The starting design was a 64-residue minibinder with three helices and a long N-terminal loop, which lay across the surface of a bacterial prophage protein. Nothing was tested at the bench: all structures and effects on binding were computed.

Target sequence: MTHPETLRPVTVTRDRNGFWTHPHYFAPASDEATQTEFSDWMRQHRLTCATRWMENDAPPHVIAAWEKGIQDVSDWHPSAPEGEGWFMGSIHDTEDGPVCVWLREVK

Starting binder sequence: VSERDRELGNPRADPFPRIRALARRLGLPNGKEEFRRIRAEPDGRTRRAFARALLAELERRAAQ

Predicted starting complex, target first:
Amino acid sequence: MTHPETLRPVTVTRDRNGFWTHPHYFAPASDEATQTEFSDWMRQHRLTCATRWMENDAPPHVIAAWEKGIQDVSDWHPSAPEGEGWFMGSIHDTEDGPVCVWLREVK
Amino acid sequence: VSERDRELGNPRADPFPRIRALARRLGLPNGKEEFRRIRAEPDGRTRRAFARALLAELERRAAQ
């Protein structure tokens, strides 16, 4: 059984547009990372995740501004998942818009 | 609520956020043939390959 280093919570310091990624977040060797590689990375680090999509979780004015092309989500405060132990892994833009990835250690 | 799996991407290297930013900076209209072709492609790897080619072109235009 592998005992990889588990990510630990760190202080979240969002940039001026509201994006942030944990220093040890998933960093594949290739630019062509897949969902399978992300799932493998989580399993190796004994993590699970929950996602919040800005389009479903942000206040209406953040969503409206994004739709007009204003790439600033600093007023979006992603909702934490239910339960204890969740810490923020990343707030970043994707093909489908901004997502917040919450992480939690699998015991 | 998403009805299909969405890819979370690589925040350090995903081409789509940079394409979106450059297109808006350059004033490119939504619905250009290249964007339409990418959106129509069902395979995620193929979409990213098309996106990287488009990104390279947009970066060239922005450098002029």
């Amino acid at each position: 059984m592998t005992h990889p280093e588990t990510l630990r919570p760190v202080t979240v310091t969002r940039d001026r547009n509201g994006f942030w990624t944990h220093p040890h977040y998933f960093a594949p060797a290739s630019d062509e990372a897949t969902q399978t590689e992300f799932s493998d990375w989580m399993r190796q680090h004994r993590l699970t995740c929950a996602t919040r999509w800005m389009e479903n979780d942000a206040p209406p004015h953040v969503i409206a501004a994004w739709e007009k092309g204003i790439q600033d989500v600093s007023d979006w405060h992603p909702s934490a998942p239910e339960g204890e132990g969740w810490f923020m892994g990343s707030i970043h833009d994707t093909e489908d818009g901004p997502v917040c990835v919450w992480l939690r250690e699998v015991k | 609520v998403s009805e299909r799996d969405r890819e979370l991407g690589n925040p350090r290297a995903d081409p789509f956020p940079r394409i979106r930013a450059l297109a808006r900076r350059l004033g490119l209209p939504n619905g250009k043939e290249e964007f339409r072709r990418i959106r129509a492609e069902p395979d995620g790897r193929t979409r990213r390959a098309f996106a990287r080619a488009l990104l390279a072109e947009l970066e060239r235009r922005a450098a002029q």

In the binder's loop, R6 formed a salt bridge with target E55, L8 rested against target F38, T51 and W53, and P11 lay on target Y25 and H92. Binder R12 hydrogen-bonded to the target backbone at H22, Y25 and F26. From the binder's helices, R20 and R47 paired with the acidic target residues D93 and E95.

## Design 1: E7→F and G9→V

One would expect the E7→F, G9→V variant to bind far more weakly than the starting design, which remained the baseline. In the binder's loop, E7 had sat near the similarly charged target E95, and G9 had grazed target H92. The variant could not be placed reliably, so no contacts explained the loss.

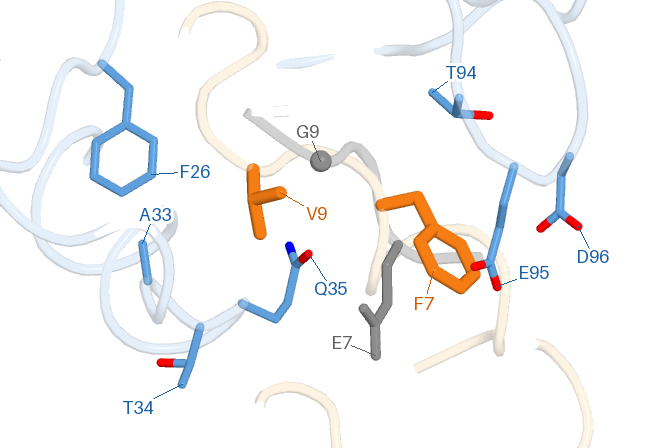
E7→F and G9→V near target Q35, T94 and E95, with old side chains in gray, new ones in orange and target residues in blue. Dashes in these pictures mark polar contacts in a single prediction; the text goes by what most predictions agree on, which may be fewer bonds.

## Design 2: E7→F and N10→D

The binder with E7→F and N10→D was predicted to underperform the baseline by a wide margin and was set aside. Binder N10, another loop residue, had rested on target P28. Again no dependable binding mode emerged, and the two mutations' effects could not be separated.

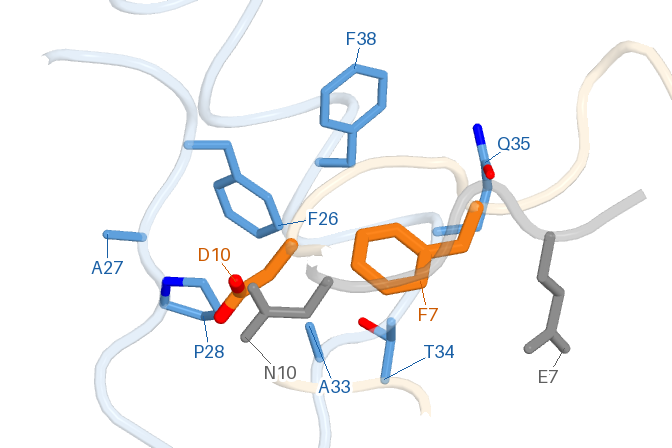
E7→F and N10→D, shown with target P28, Q35 and F38.

## Design 3: D14→N and R45→K

With D14→N and R45→K, modelled affinity rose above the baseline, and both mutations were kept. Binder D14 had made no stable contact, whereas N14 hydrogen-bonded from the loop to the backbone of target D93. A neutral amide can donate such a bond and plausibly suited this acidic stretch better than a carboxylate. In helix 3, binder K45 brushed target E32, where R45 had lacked a partner. Binder F16 also gained contact with target T94, and binder R20 with target W66 and Q71.

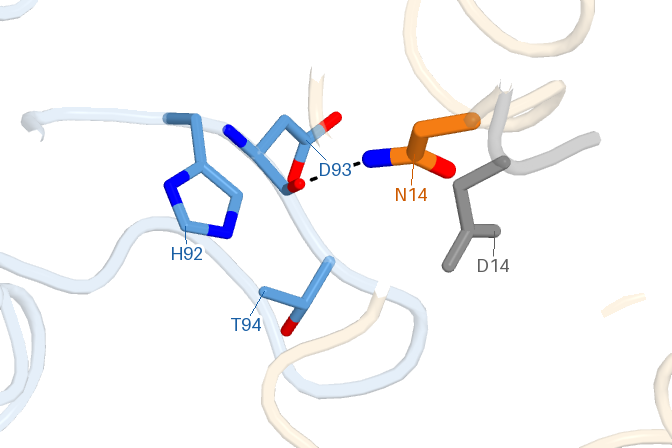
D14→N beside target H92, D93 and T94.

## Design 4: E7→F and G9→V

Once E7→F and G9→V were added to this baseline, computed affinity was higher, and the pair was carried forward. Binder E7 had touched target Q35 and sat near the negative E95. F7 instead settled against target F38, T51, W53, V99 and V101, a largely hydrophobic patch suited to an aromatic ring. Binder V9 replaced glycine's glancing contacts with packing against target T94, and both new residues made backbone hydrogen bonds to target H92. Binder R6 switched its salt bridge from target E55 to D96.

The same pair had fared badly in design 1, so its benefit apparently depended on N14, K45 or both.

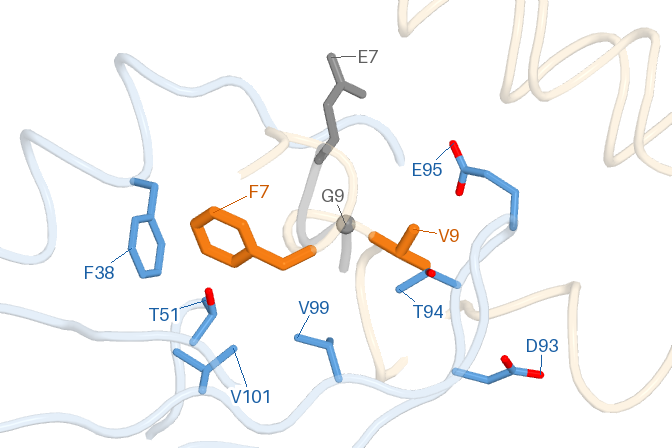
E7→F and G9→V among target F38, T51, T94, V99 and V101.

## Design 5: N10→D and E34→L

Adding N10→D and E34→L was expected to make binding much tighter, and this design became the baseline. Binder D10 lay on target P28 just as N10 had, and position 34 in helix 2 made no lasting contact with either side chain. The gains appeared elsewhere on that helix: binder K32 and R39 formed salt bridges with target E55 and D96, and binder F35 met target E95. Helix 2 may have seated better, though neither mutation could be credited alone.

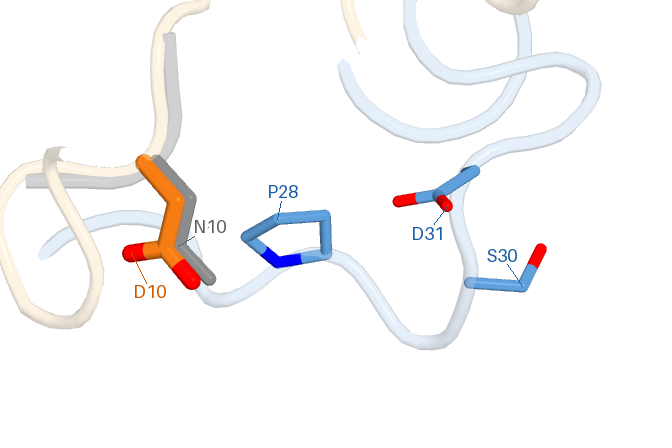
N10→D near target P28, S30 and D31.

## Design 6: D10→E and N14→D

According to the model, D10→E with N14→D severely impaired recognition of the target, and the baseline stood. The first mutation lengthened the binder side chain that lay on target P28. The second restored a negative charge where the binder had bonded to the backbone of target D93. Repulsion there would agree with design 3, but the complex was too uncertain to confirm it.

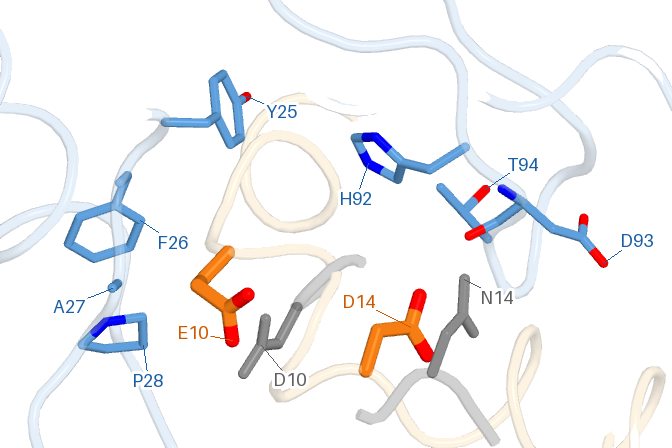
N14→D and D10→E, with target Y25, P28, H92 and D93.

## Design 7: V9→L and K32→A

Much weaker binding would be expected of the V9→L, K32→A variant, which was not retained. Binder L9 touched target H92 and T94 but lacked valine's backbone hydrogen bond to H92. Valine's β-branched side chain favors an extended backbone, which may have supported that bond. Binder A32 could not replace lysine's salt bridge to target E55, and binder K45 lost its pairing with target E32.

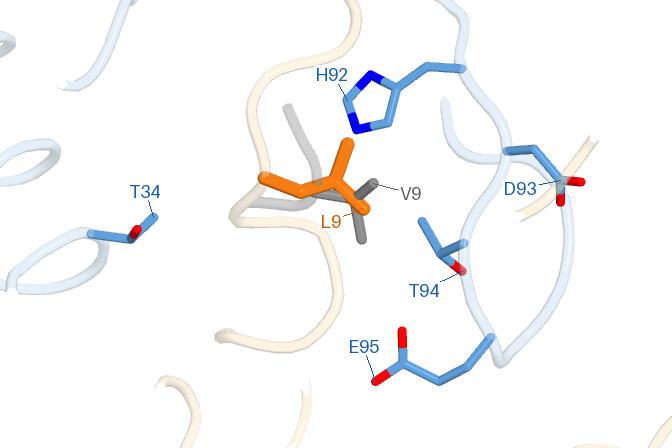
V9→L beside target H92, T94 and E95.

## Design 8: L8→F and P42→L

The binder carrying L8→F and P42→L fell far short of the baseline in predicted affinity and was dropped. Binder F8 met the same target residues as leucine, T34, Q35 and F38, while loop position 42 engaged nothing consistently before or after. Despite some new contacts, hydrogen bonds from binder V9 to target H92 and from binder R12 to target P23 disappeared. The larger ring may have displaced the binding loop, or losing proline may have altered the fold.

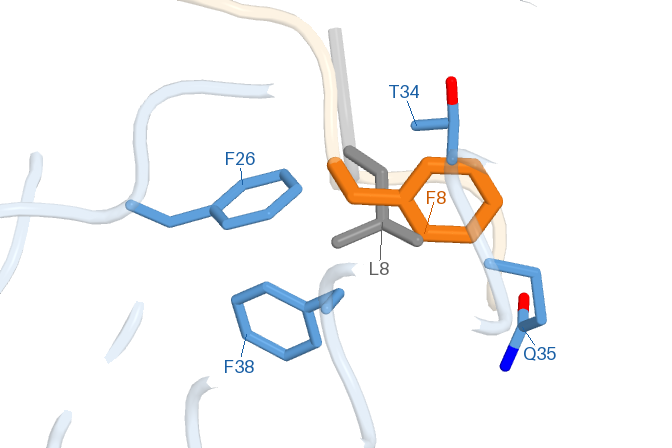
L8→F with target F26, T34, Q35 and F38.

## Design 9: I38→H and R52→N

The modelled affinity of the I38→H, R52→N variant sank far below the baseline, which was kept. In helix 2, binder H38 gave up isoleucine's packing against target E95. In helix 3, binder R52 had formed a salt bridge with target D31, which the short, neutral N52 scarcely reached. Either loss could have mattered, and binder V9 also lost its bond to target H92.

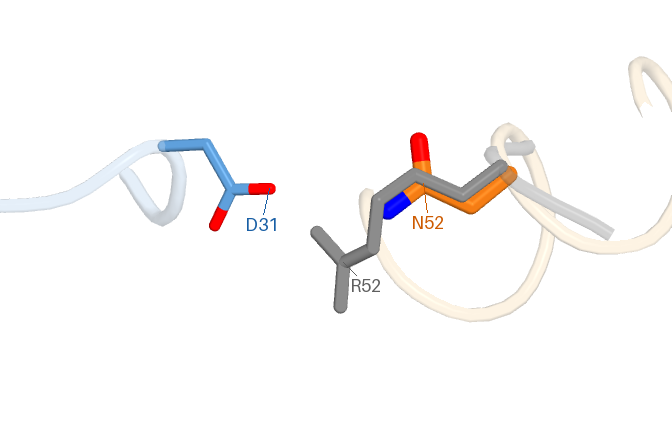
R52→N and target D31.

## Design 10: N14→G and K45→R

With N14→G and K45→R in the sequence, affinity was predicted to be much lower, and neither was adopted. Glycine removed the binder's amide beside target D93 and probably loosened the loop. Arginine preserved the charge with which binder K45 had paired with target E32, making position 14 the likelier cause. Without a trustworthy structure, that remained an inference.

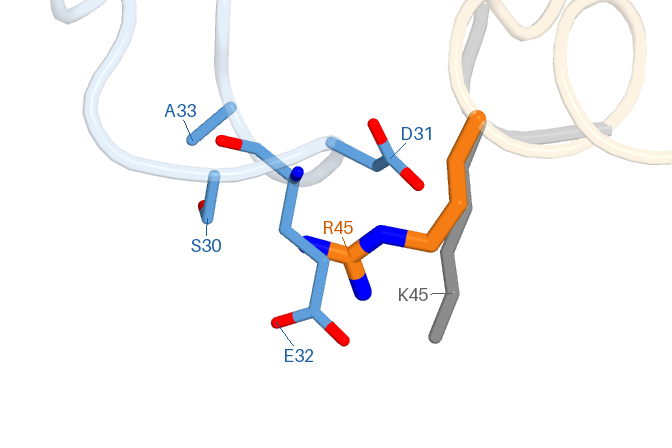
K45→R near target D31 and E32, with the variant laid onto the earlier design's pose.

## Design 11: R6→P and V9→L

Introducing R6→P and V9→L was expected to weaken binding, so the baseline was unchanged. Binder R6 had lain along target E95 and D96, forming a salt bridge with the latter. P6 moved onto target W53 and V99, while binder F7 lost those same contacts and its hydrogen bond to target H92. Proline thus seemed to compete for phenylalanine's site. Binder L9 again lacked valine's backbone bond.

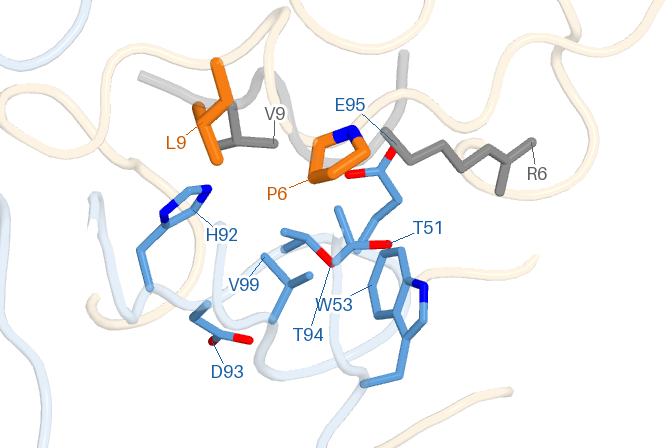
R6→P and V9→L among target W53, H92, T94 and V99.

## Design 12: R12→N and R24→Y

In the model, R12→N and R24→Y greatly reduced recognition of the target and were rejected. Binder R12 had rested on target Y25 and hydrogen-bonded to the backbone of H22, P23, Y25 and F26. N12 held none of these contacts, presumably lacking arginine's reach and multiple donors. In helix 1, binder Y24 merely skimmed target K68, where R24 had bonded to the backbone of target G69.

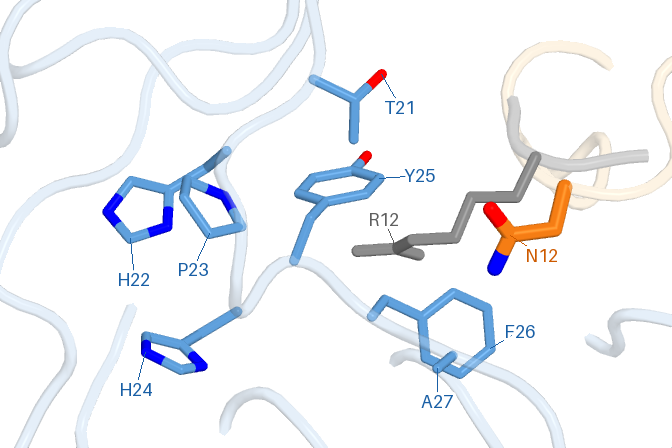
R12→N beside target residues T21 to A27.

## Design 13: P11→A and R20→K

One would expect P11→A with R20→K to bind much less tightly than the baseline, and the pair was discarded. Binder P11 had fitted against target T21, Y25 and H92. Binder R20, in helix 1, had touched target W66 and Q71, paired with D93 and bonded to the backbone of T94. Alanine offers less surface and lysine fewer hydrogen-bonding options, but the variant's placement was too doubtful to show which mattered.

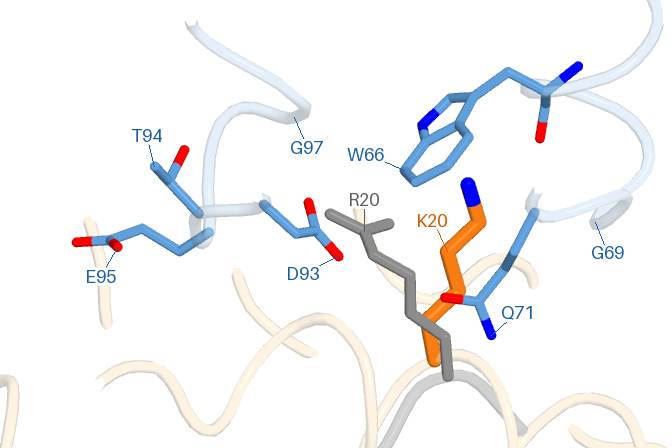
R20→K near target W66, Q71, D93 and T94, with the variant superimposed on the earlier design's pose.

## Design 14: P11→T and R12→H

The binder with P11→T and R12→H was computed to trail the baseline badly and went no further. Of proline's partners, binder T11 retained only target Y25, while binder H12 lay on target P28 without arginine's hydrogen bonds. The binder shifted, and its F7 lost target T51 and W53, suggesting that this end of the loop helped position the other.

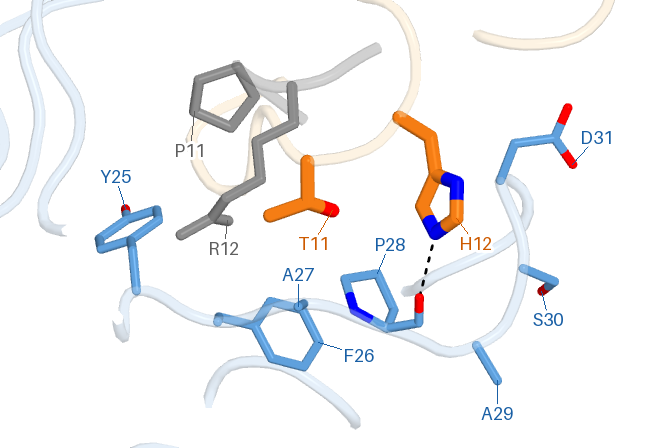
R12→H and P11→T near target Y25, F26 and P28, with the old binder laid onto the new pose.

## Design 15: D10→P and R12→V

For the D10→P, R12→V variant, predicted affinity dropped far below the baseline, which again stood. Position 10 of the binder moved from target P28 to Y25 and H92. Binder V12, whose side chain cannot donate hydrogen bonds, ended up against target D31. In this altered pose binder F7 left target F38 and T51, consistent with R12 having served as an anchor.

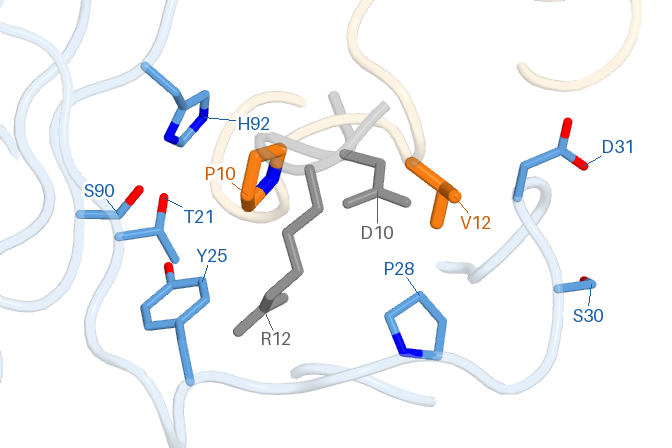
R12→V and D10→P near target Y25, P28, D31 and H92, with the old binder superimposed on the new pose.

## Design 16: R6→P and K45→E

Once R6→P and K45→E were present, computed affinity was lower, and neither was kept. Binder P6 forfeited arginine's salt bridge to target D96 and occupied target T51, W53, V99 and V101. It also took over the backbone bond to target H92, apparently displacing binder F7 as in design 11. Binder E45 turned a salt bridge with target E32 into a probably repulsive meeting of like charges.

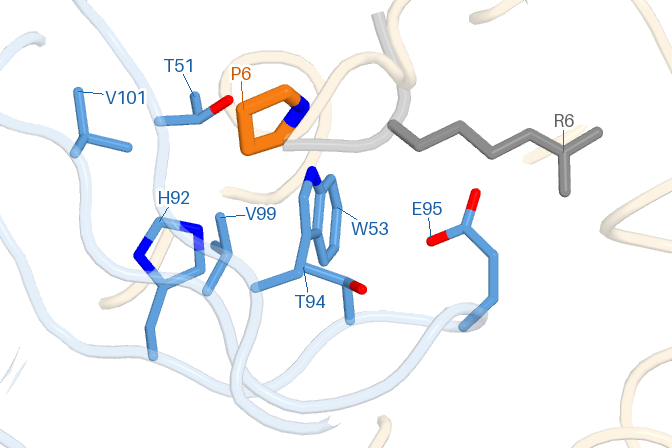
R6→P among target T51, W53, H92, V99 and V101.

## Design 17: V9→H and R12→Y

Adding V9→H and R12→Y was predicted to make binding far weaker, leaving the baseline in place. Rings replaced both the binder valine beside target H92 and T94 and the arginine bonded to the target loop around Y25. Tyrosine was unlikely to reproduce that network, although no credible arrangement was obtained from which to judge.

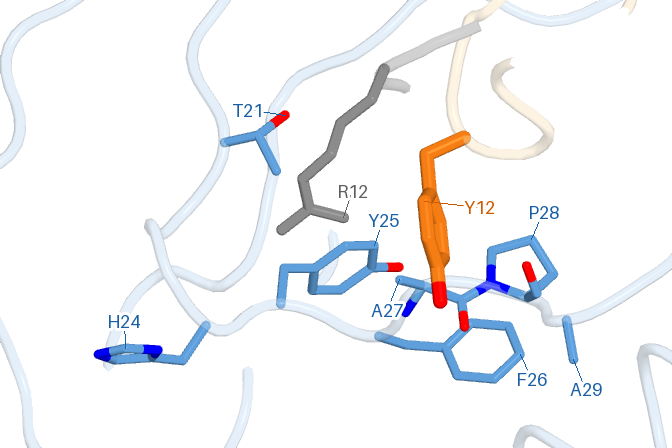
R12→Y near target H24, Y25 and F26, with the variant placed on the earlier design's pose.

## Design 18: L8→Q and I38→V

By the model's account, L8→Q and I38→V impaired recognition of the target, and they were not carried forward. Binder Q8 kept leucine's contacts with target Q35 and F38 but lost T34, while binder V38 still touched target E95. The bond from binder V9 to target H92 and the salt bridge from binder K45 to target E32 also lapsed. Polar glutamine may have seated the loop less well than leucine.

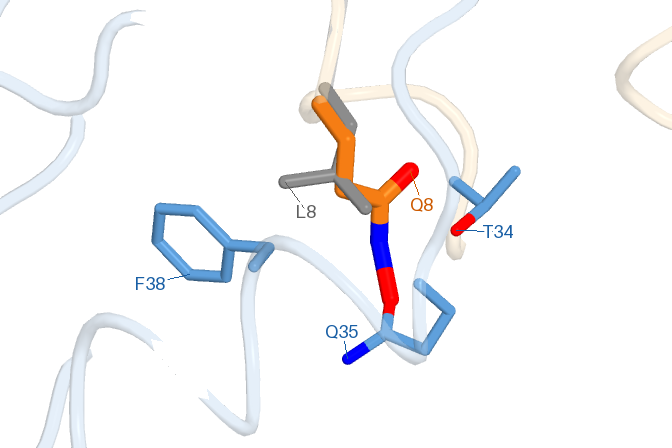
L8→Q beside target T34, Q35 and F38.

## The resulting binder and the target's preferences

Design 5 was the best overall, with predicted binding far stronger than at the start. It carried E7→F, G9→V, N10→D, D14→N, E34→L and R45→K.

Final binder sequence: VSERDRFLVDPRANPFPRIRALARRLGLPNGKELFRRIRAEPDGKTRRAFARALLAELERRAAQ

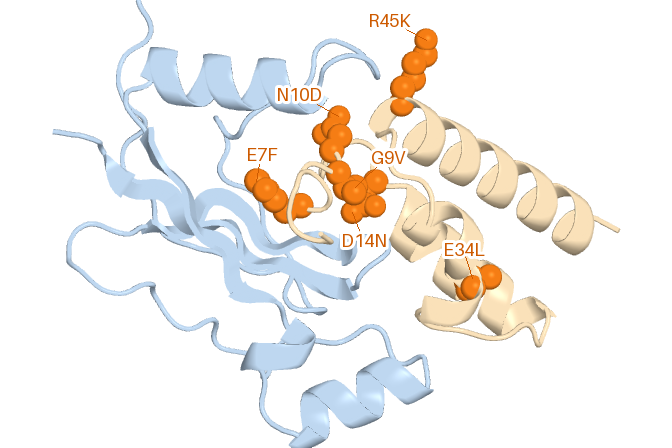
The final complex, with the target in pale blue, the binder in pale orange and side chains that differ from the start as orange spheres.

The predictions favored a binder loop held at both ends: an aromatic F7 on the hydrophobic patch around target F38 and W53, and a long hydrogen-bond donor, R12, against the target backbone from H22 to F26. Between them, they favored aliphatic L8, β-branched V9 bonded to target H92, and compact P11, with a neutral amide following at position 14. On the helices, they favored positive charges facing the target's acids, with binder R20, K32, R39, K45, R47 and R52 meeting target D93, E55, D96, E32, E95 and D31, respectively.

The predictions argued against replacing binder R12, placing proline at 6, enlarging residue 9, making residue 8 aromatic or polar, or putting acids at 14 or 45. Because mutations came in pairs, these individual preferences remained inferences, and even the favored F7 and V9 helped only in a suitable background.